Mutating a nanobody against a DUF2187 domain protein

The site posed a problem of mixed chemistry. On this DUF2187 domain-containing protein from Lactobacillaceae, leucine, isoleucine and proline side chains lie among acidic and polar groups on a surface of strands and loops. A binder has to cover the nonpolar parts without leaving nearby carboxylates short of water or hydrogen-bond partners. All structures and binding effects here are model predictions, and experiments might show otherwise.

Target sequence: MPLKPNELAEQNSKFRIGDVLLAEPYGGLQHPITGQVERIYENSLLIEITDNQKDDQITVTEMNHRAVVPMDSVEIIKHGPKPKPADGDGNKK

Starting nanobody (VHH): QVQLVESGGALVQPGGSLRLSCAASGRTSPDRYDRWYRQAPGKEREWVAYISNSGSSTLYEDSVKGRFTISRDDARNTVYLQMNSLKPEDTAVYYCAAAQRLPGKFKTYWGQGTQVTVSS

Here is the predicted structure of the unmutated complex.
Amino acid sequence: MPLKPNELAEQNSKFRIGDVLLAEPYGGLQHPITGQVERIYENSLLIEITDNQKDDQITVTEMNHRAVVPMDSVEIIKHGPKPKPADGDGNKK
Amino acid sequence: QVQLVESGGALVQPGGSLRLSCAASGRTSPDRYDRWYRQAPGKEREWVAYISNSGSSTLYEDSVKGRFTISRDDARNTVYLQMNSLKPEDTAVYYCAAAQRLPGKFKTYWGQGTQVTVSS
Repeated sequence: MPLKPNELAEQNSKFRIGDVLLAEPYGGLQHPITGQVERIYENSLLIEITDNQKDDQITVTEMNHRAVVPMDSVEIIKHGPKPKPADGDGNKK
Repeated sequence: QVQLVESGGALVQPGGSLRLSCAASGRTSPDRYDRWYRQAPGKEREWVAYISNSGSSTLYEDSVKGRFTISRDDARNTVYLQMNSLKPEDTAVYYCAAAQRLPGKFKTYWGQGTQVTVSS
């Protein structure tokens, strides 16, 4: 079971900064893209596009490798770093 | 509606090779984005590899780049993970996942896992 519905409930958010996700195309994009979450808005995500099909390359370059995508149109591939682990204290250096 | 079955897991010696298969059946579609994950004892599941619906885009976790290759055979509805130069650190249950594209969203299916053990 990859993402259980309740794994995100503790954070009051489904997404994390650094999540790698697959997103539906919009604008001039023809195919889904892969991106990494940079910002989390109320109903959307700012992602850096990290992979795209070749026929979208010009469009991705014009978008400066950034996209704002709706939260309900993405699939999380890999979570970013966990927020503060119980005994790993990210407070040190 | 879509069932994924992994196979090919085995016990191998370090340096060996193994090919995993993930066969899809049911209401499948070629508009599908497929992945491999693995989970080692006492660790969280981690992403290993990804392949796009056309096969033109592939991505790999850094520790497997150059050793593992994901591929797909749409005629057989099967995704493969070729694993070369295996290390004890690659020991894990390997899972395939398929994100089948629907209008405006993805529907994800998971296999049951296949055990890979790399031990001298």

Numbering runs sequentially along each chain and follows no antibody scheme. At the start, the binder's Tyr33 in CDR1 lay against target Leu22 and Pro32, and Tyr50 in CDR2 against Ile77. In CDR3, Arg101 formed a salt bridge with target Glu24, while Phe106 covered Leu22, Ala23, Glu24, Pro32, Val74 and Glu75. A script chose the mutations, and each mutant was built from and compared with the incumbent, the best design up to that point.

With Tyr33Arg, Tyr50Arg and Phe106His together, the nanobody was predicted to bind far worse. An aromatic side chain in each CDR had given way to a charged or more polar one. The model could not place this mutant reliably, and the damage could not be assigned to any one mutation.

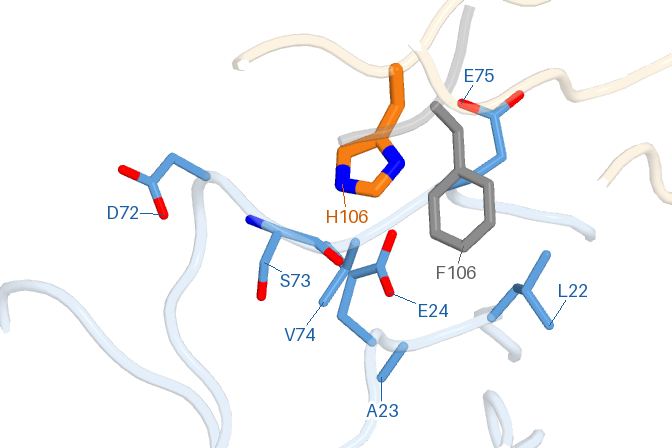
Phe106His, laid onto the earlier pose near target Leu22, Glu24 and Glu75, with the old side chain gray, the new one orange and target residues blue. Here and below, any dashes link polar atoms that lie close in one sampled model; the discussion ignores those that don't recur across predictions.

Phe106Asp alone made binding far less likely, by the model. No dependable pose emerged. A short carboxylate probably could not replace the ring's broad cover, and would be repelled by target Glu24 and Glu75.

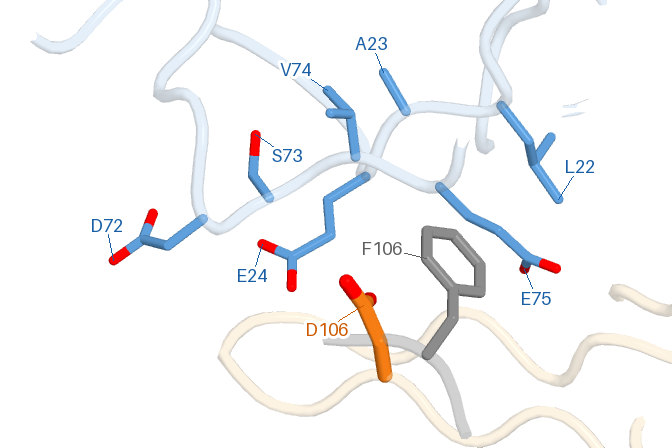
Phe106Asp with target Leu22, Ala23, Glu24 and Glu75.

The Tyr33Arg mutant was predicted to bind worse. Its placement was uncertain too, so the loss of ring packing against target Leu22 and Pro32 was only a plausible cause. The starting design remained the incumbent.

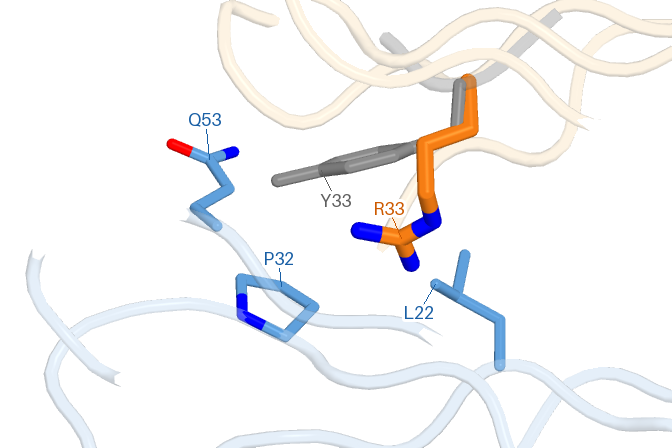
Tyr33Arg, laid onto the earlier pose beside target Leu22, Pro32 and Gln53.

With Thr108Ser in CDR3, the modelled interface improved. Threonine had both hydrogen-bonded to target Glu75 and pressed against it, whereas serine kept only the hydrogen bond. The hydroxyl seemed to be the useful part, and the methyl may have crowded the carboxylate. This mutant became the incumbent.

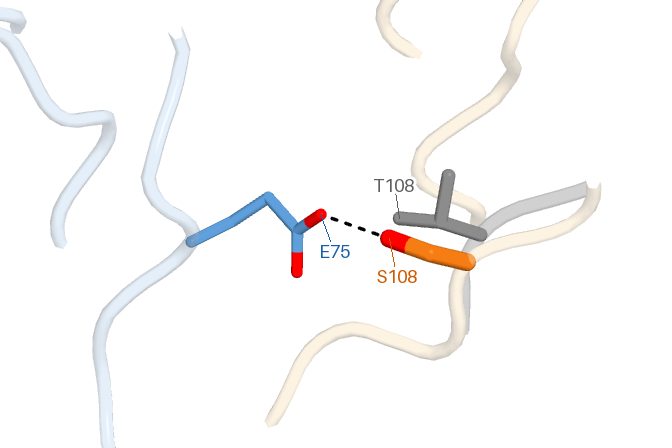
Thr108Ser beside target Glu75.

Arg101Trp, Pro103Gly and Phe106Leu, all in CDR3, gave a mutant predicted to bind better. Trp101 gave up the salt bridge to target Glu24 but still lay against Glu24 and Pro32, and also reached Pro25. Leu106 let go of Pro32 and Val74 while its backbone hydrogen-bonded to Glu24. Position 103 had no lasting contact before or after. Elsewhere, binder Asp31 engaged target His31 and Pro32, while target Glu75 lost its salt bridge with Arg35 and its contact with Ala99. An indole suits proline rings, but no mutation could be credited separately. All three were carried forward.

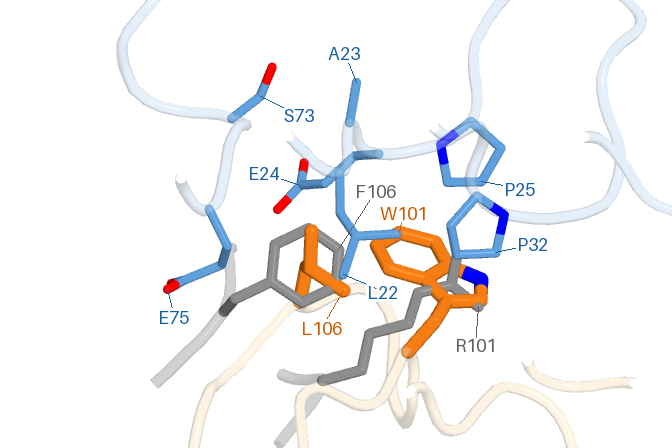
Phe106Leu and Arg101Trp among target Leu22, Glu24, Pro25, Pro32 and Glu75.

Gly55Ser in CDR2 left predicted binding about the same. Neither residue touched the target consistently, and the incumbent kept its glycine.

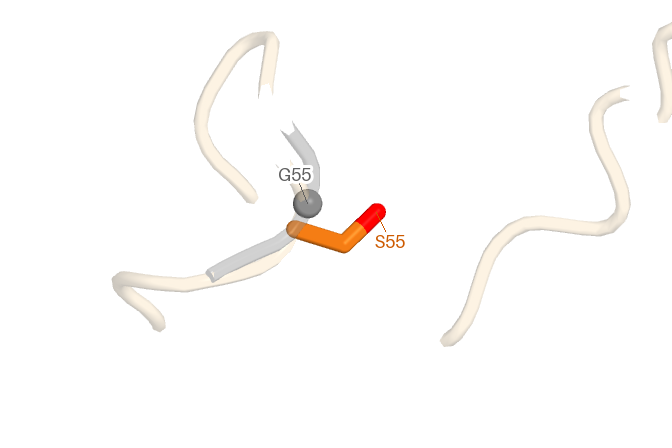
Gly55Ser, with no target residue near enough to draw.

On mutation Trp101Ile, the modelled interface deteriorated. Isoleucine still met target Glu24, Pro25 and Pro32, but presumably covered them less well than a broad, flat ring. Binder Leu106 also lost touch with target Ala23 and Glu75, although the Arg35 salt bridge returned.

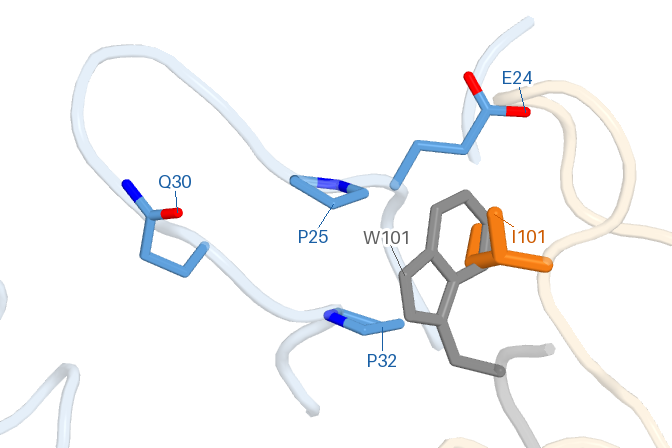
Trp101Ile with target Glu24, Pro25, Gln30 and Pro32.

Tyr50Arg was predicted to bind far worse. In the incumbent, this CDR2 tyrosine rested on target Ile77 and hydrogen-bonded to Thr34 and Asp51. The mutant had no trustworthy pose, which suggested that a flexible cation could not stand in for the rigid phenol, even with an aspartate nearby.

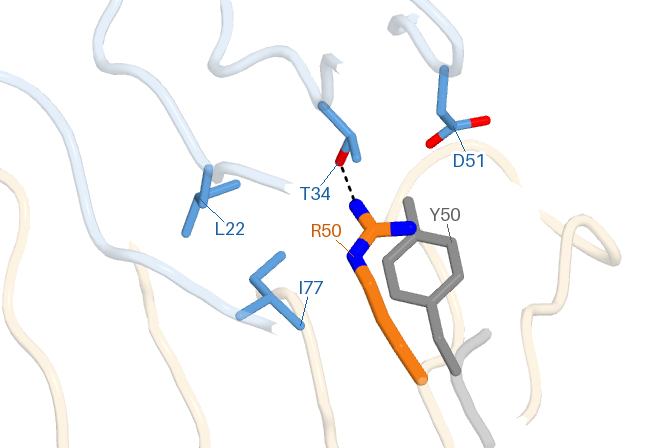
Tyr50Arg with target Leu22, Thr34, Asp51 and Ile77.

Tyr50Val made the nanobody much less likely to bind, by the model. Valine kept the contact with target Ile77 but could not hydrogen-bond to Thr34 or Asp51. The pose moved, binder Ser52 took up Asp51, and Leu106 slipped off Ala23 and Glu75. Nonpolar contact alone was apparently insufficient at position 50.

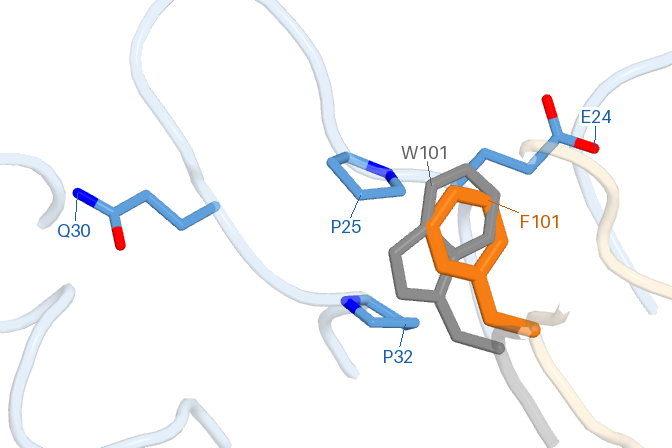
Tyr50Val with target Thr34, Asp51 and Ile77.

Ser54Arg and Ser57Asn in CDR2, combined with Trp101Phe, were predicted to worsen binding. Where the serines had only grazed the target, Arg54 now leaned on Gln53 and Asn57 hydrogen-bonded to Asp51. Phe101 kept the tryptophan's partners, while binder Asp31 lost target His31. The added CDR2 contacts brought no net benefit, and the responsible mutation was not isolated.

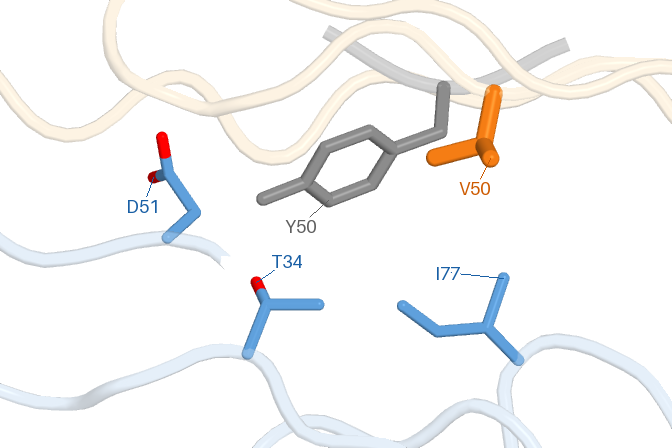
Trp101Phe with target Glu24, Pro25, Gln30 and Pro32.

With Asp31Leu in CDR1, binding became more likely, by the model. Aspartate had contacted target His31 and Pro32, yet leucine made no persistent contact at all. Instead, binder Tyr33 gained a hydrogen bond to target Gln53, Arg35 regained its salt bridge to Glu75, and Tyr50 settled against Thr34. Leu106 lost its backbone hydrogen bond and some packing. The benefit seemed indirect, perhaps through a change in how CDR1 sat. This mutant became the incumbent.

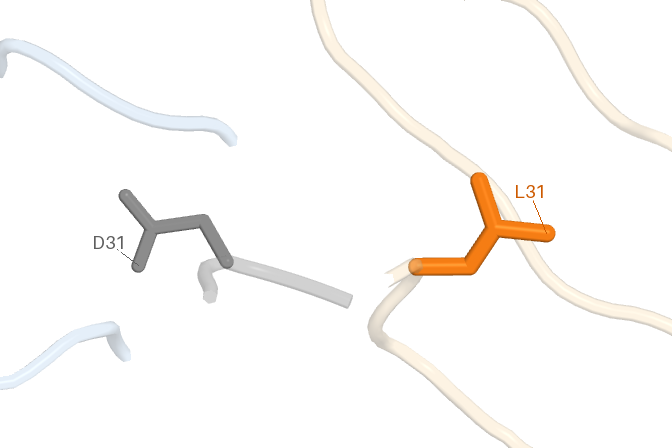
Asp31Leu, with the old binder laid onto the new pose and no target residue near enough to draw.

Under Ala99Ile, Trp101Tyr and Leu106Phe, the modelled interface deteriorated sharply. Ile99 reached target Leu22 and Glu75, and Phe106 added Ala23 and Glu75, but Tyr101 lost Glu24. The binder shifted, and its Tyr33 came away from target Pro32 and Gln53. Extra bulk at positions 99 and 106 may have levered CDR1 out of place.

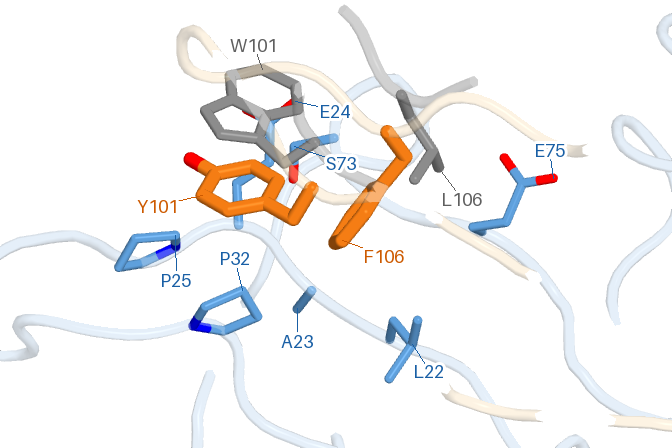
Leu106Phe and Trp101Tyr near target Leu22, Glu24, Pro25 and Pro32, with the old binder laid onto the new pose.

Gly55Ser, now made in the incumbent carrying Leu31, was predicted to bind far worse. Position 55 still had no regular target contact, but binder Tyr33 lost its hydrogen bond to target Gln53, and target Asp51 lost packing from Tyr50 and a hydrogen bond from Asn53. Glycine may have allowed a loop shape that mattered only in this background, though direct contacts did not explain the difference from the earlier neutral result.

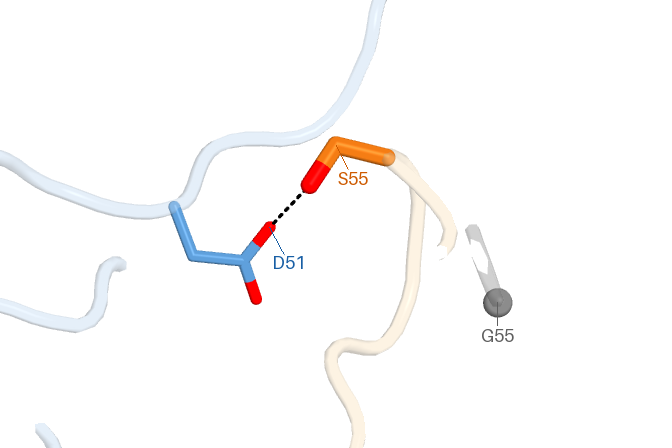
Gly55Ser near target Asp51, with the old binder laid onto the new pose.

Leu31Asn made binding less likely, by the model. Asparagine brushed target His31 and Pro32, and the pose changed. Binder Leu106 recovered its backbone bond to Glu24, but Tyr33 lost its hydrogen bonds to Pro32 and Gln53, and Arg35 its salt bridge. This partly reversed the effects of Asp31Leu, suggesting that small polar residues here favored a poorer arrangement.

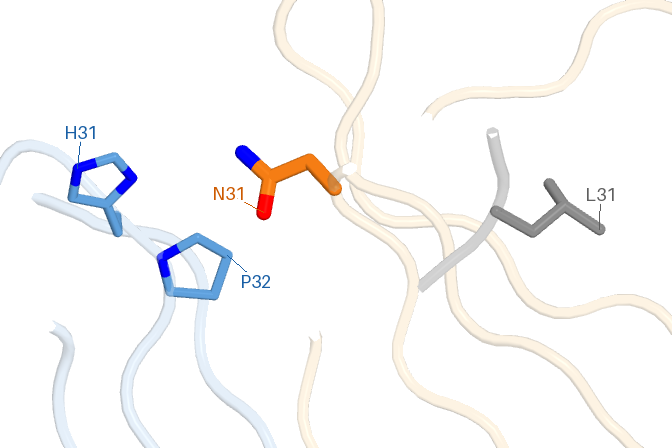
Leu31Asn near target His31 and Pro32, with the old binder laid onto the new pose.

After Asn53Gly in CDR2, predicted binding was essentially unchanged. The side-chain contacts with target Asp51 and Gln53 disappeared, but the glycine backbone bonded to both, and binder Ser52 and Ser54 engaged Asp51. These gains may have offset the missing amide and the hydrogen bonds lost by Tyr33 and Tyr50. Asn53 was retained.

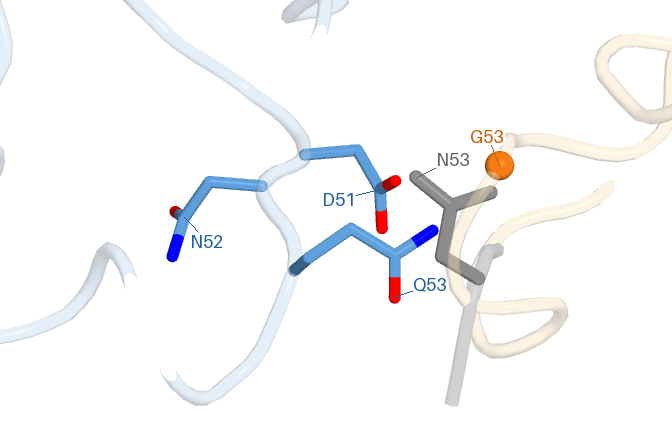
Asn53Gly with target Asp51, Asn52 and Gln53.

The combination of Tyr33Arg, Asn53Ser and Trp101Met was predicted to bind much worse. Arg33 formed a salt bridge with target Asp51 and bonded to Thr34, but no longer lay against Pro32 or bonded to Gln53. Ser53 hydrogen-bonded to Asp51 and Gln53, and Met101 kept the tryptophan's partners. These plausible contacts did not explain so large a decline, although Tyr33Arg had also done harm alone.

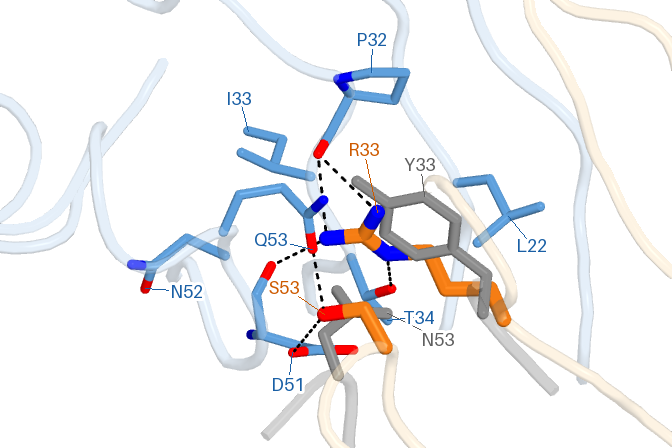
Tyr33Arg and Asn53Ser among target Leu22, Pro32, Thr34, Asp51 and Gln53.

With Thr28Ile, Ala99Ile and Trp101Tyr, the modelled interface deteriorated. Position 28 in CDR1 formed no lasting contact, Ile99 met target Leu22 and Glu75, and Tyr101 lost Glu24. In a shifted pose, binder Lys105 paired with Glu24, while Tyr33 lost its hydrogen bonds and Arg35 traded its salt bridge for a bond to the Ile76 backbone. Both mutants pairing Ile99 with Tyr101 had thus moved the binder.

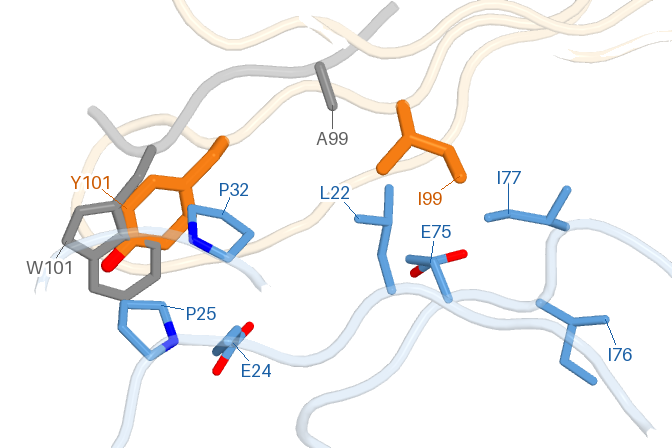
Trp101Tyr and Ala99Ile among target Leu22, Glu24, Pro25, Pro32 and Glu75.

Arg35Ser, Tyr50Phe and Leu106Arg together made binding far less likely, by the model. No reliable pose was found. The mutations removed the charge that paired with target Glu75 and the hydroxyl that served Thr34 and Asp51, and put a cation where leucine had covered Leu22 and Pro32. Any of these could have contributed.

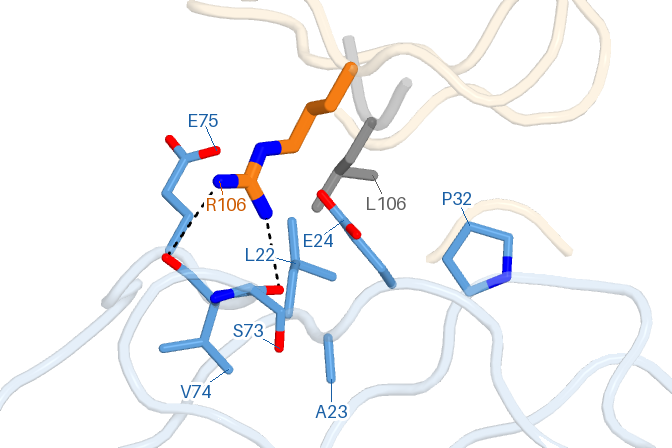
Leu106Arg with target Leu22, Glu24, Pro32 and Glu75.

Trp101Tyr by itself was predicted to bind worse. Tyrosine still touched target Glu24, Pro25 and Pro32, while binder Leu106 gained a backbone bond to Glu24 and Tyr50 lost its packing against Asp51. As with isoleucine, the same partners gave a poorer result, pointing to the larger surface of the indole.

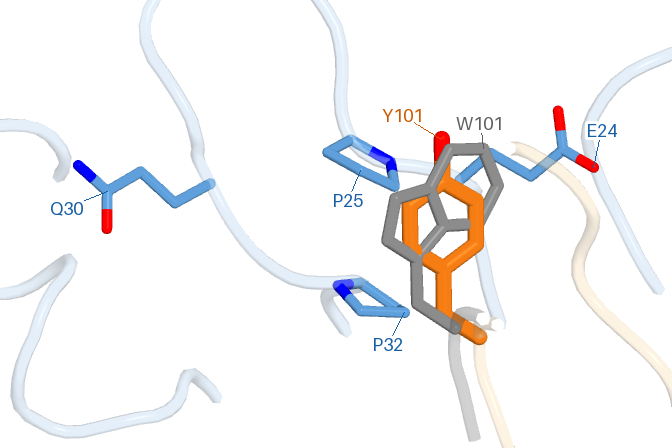
Trp101Tyr with target Glu24, Pro25, Gln30 and Pro32.

The best design overall was the incumbent carrying Asp31Leu, Arg101Trp, Pro103Gly, Phe106Leu and Thr108Ser. It was predicted to bind far better than the starting nanobody, and its interface was modelled with confidence.

Final sequence: QVQLVESGGALVQPGGSLRLSCAASGRTSPLRYDRWYRQAPGKEREWVAYISNSGSSTLYEDSVKGRFTISRDDARNTVYLQMNSLKPEDTAVYYCAAAQWLGGKLKSYWGQGTQVTVSS

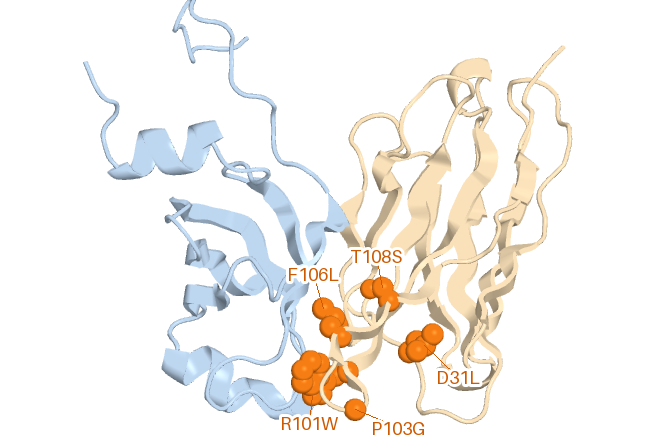
The whole final complex, with the target pale blue, the binder pale orange and side chains that differ from the start as orange spheres.

The predictions favor aromatic and nonpolar cover, edged with hydrogen bonds to the target's acids. They favor tyrosine at binder position 50, spanning target Ile77, Thr34 and Asp51, and tyrosine at 33, lying on Leu22 and Pro32 and bonding to Gln53. At 101, over Glu24, Pro25 and Pro32, they prefer tryptophan to isoleucine or tyrosine. Position 106 appears to need a nonpolar side chain, and 108 does better with serine than threonine beside Glu75. The binder's Arg35 on Glu75, Asn53 on Asp51, and framework Tyr37 and Trp47 on Ile77 and Lys78 complete the interface, although Asn53 was replaceable by glycine and the others were never varied alone.

Away from direct contact, the predictions favor leucine at 31 and, alongside it, glycine at 55. They argue against arginine at 33 or 50 despite the acidic surroundings, against valine at 50, and against aspartate at 106. Added bulk at 99 is suspect, though it was tried only in combination, and new contacts gained at the price of a shifted pose did not improve predicted binding.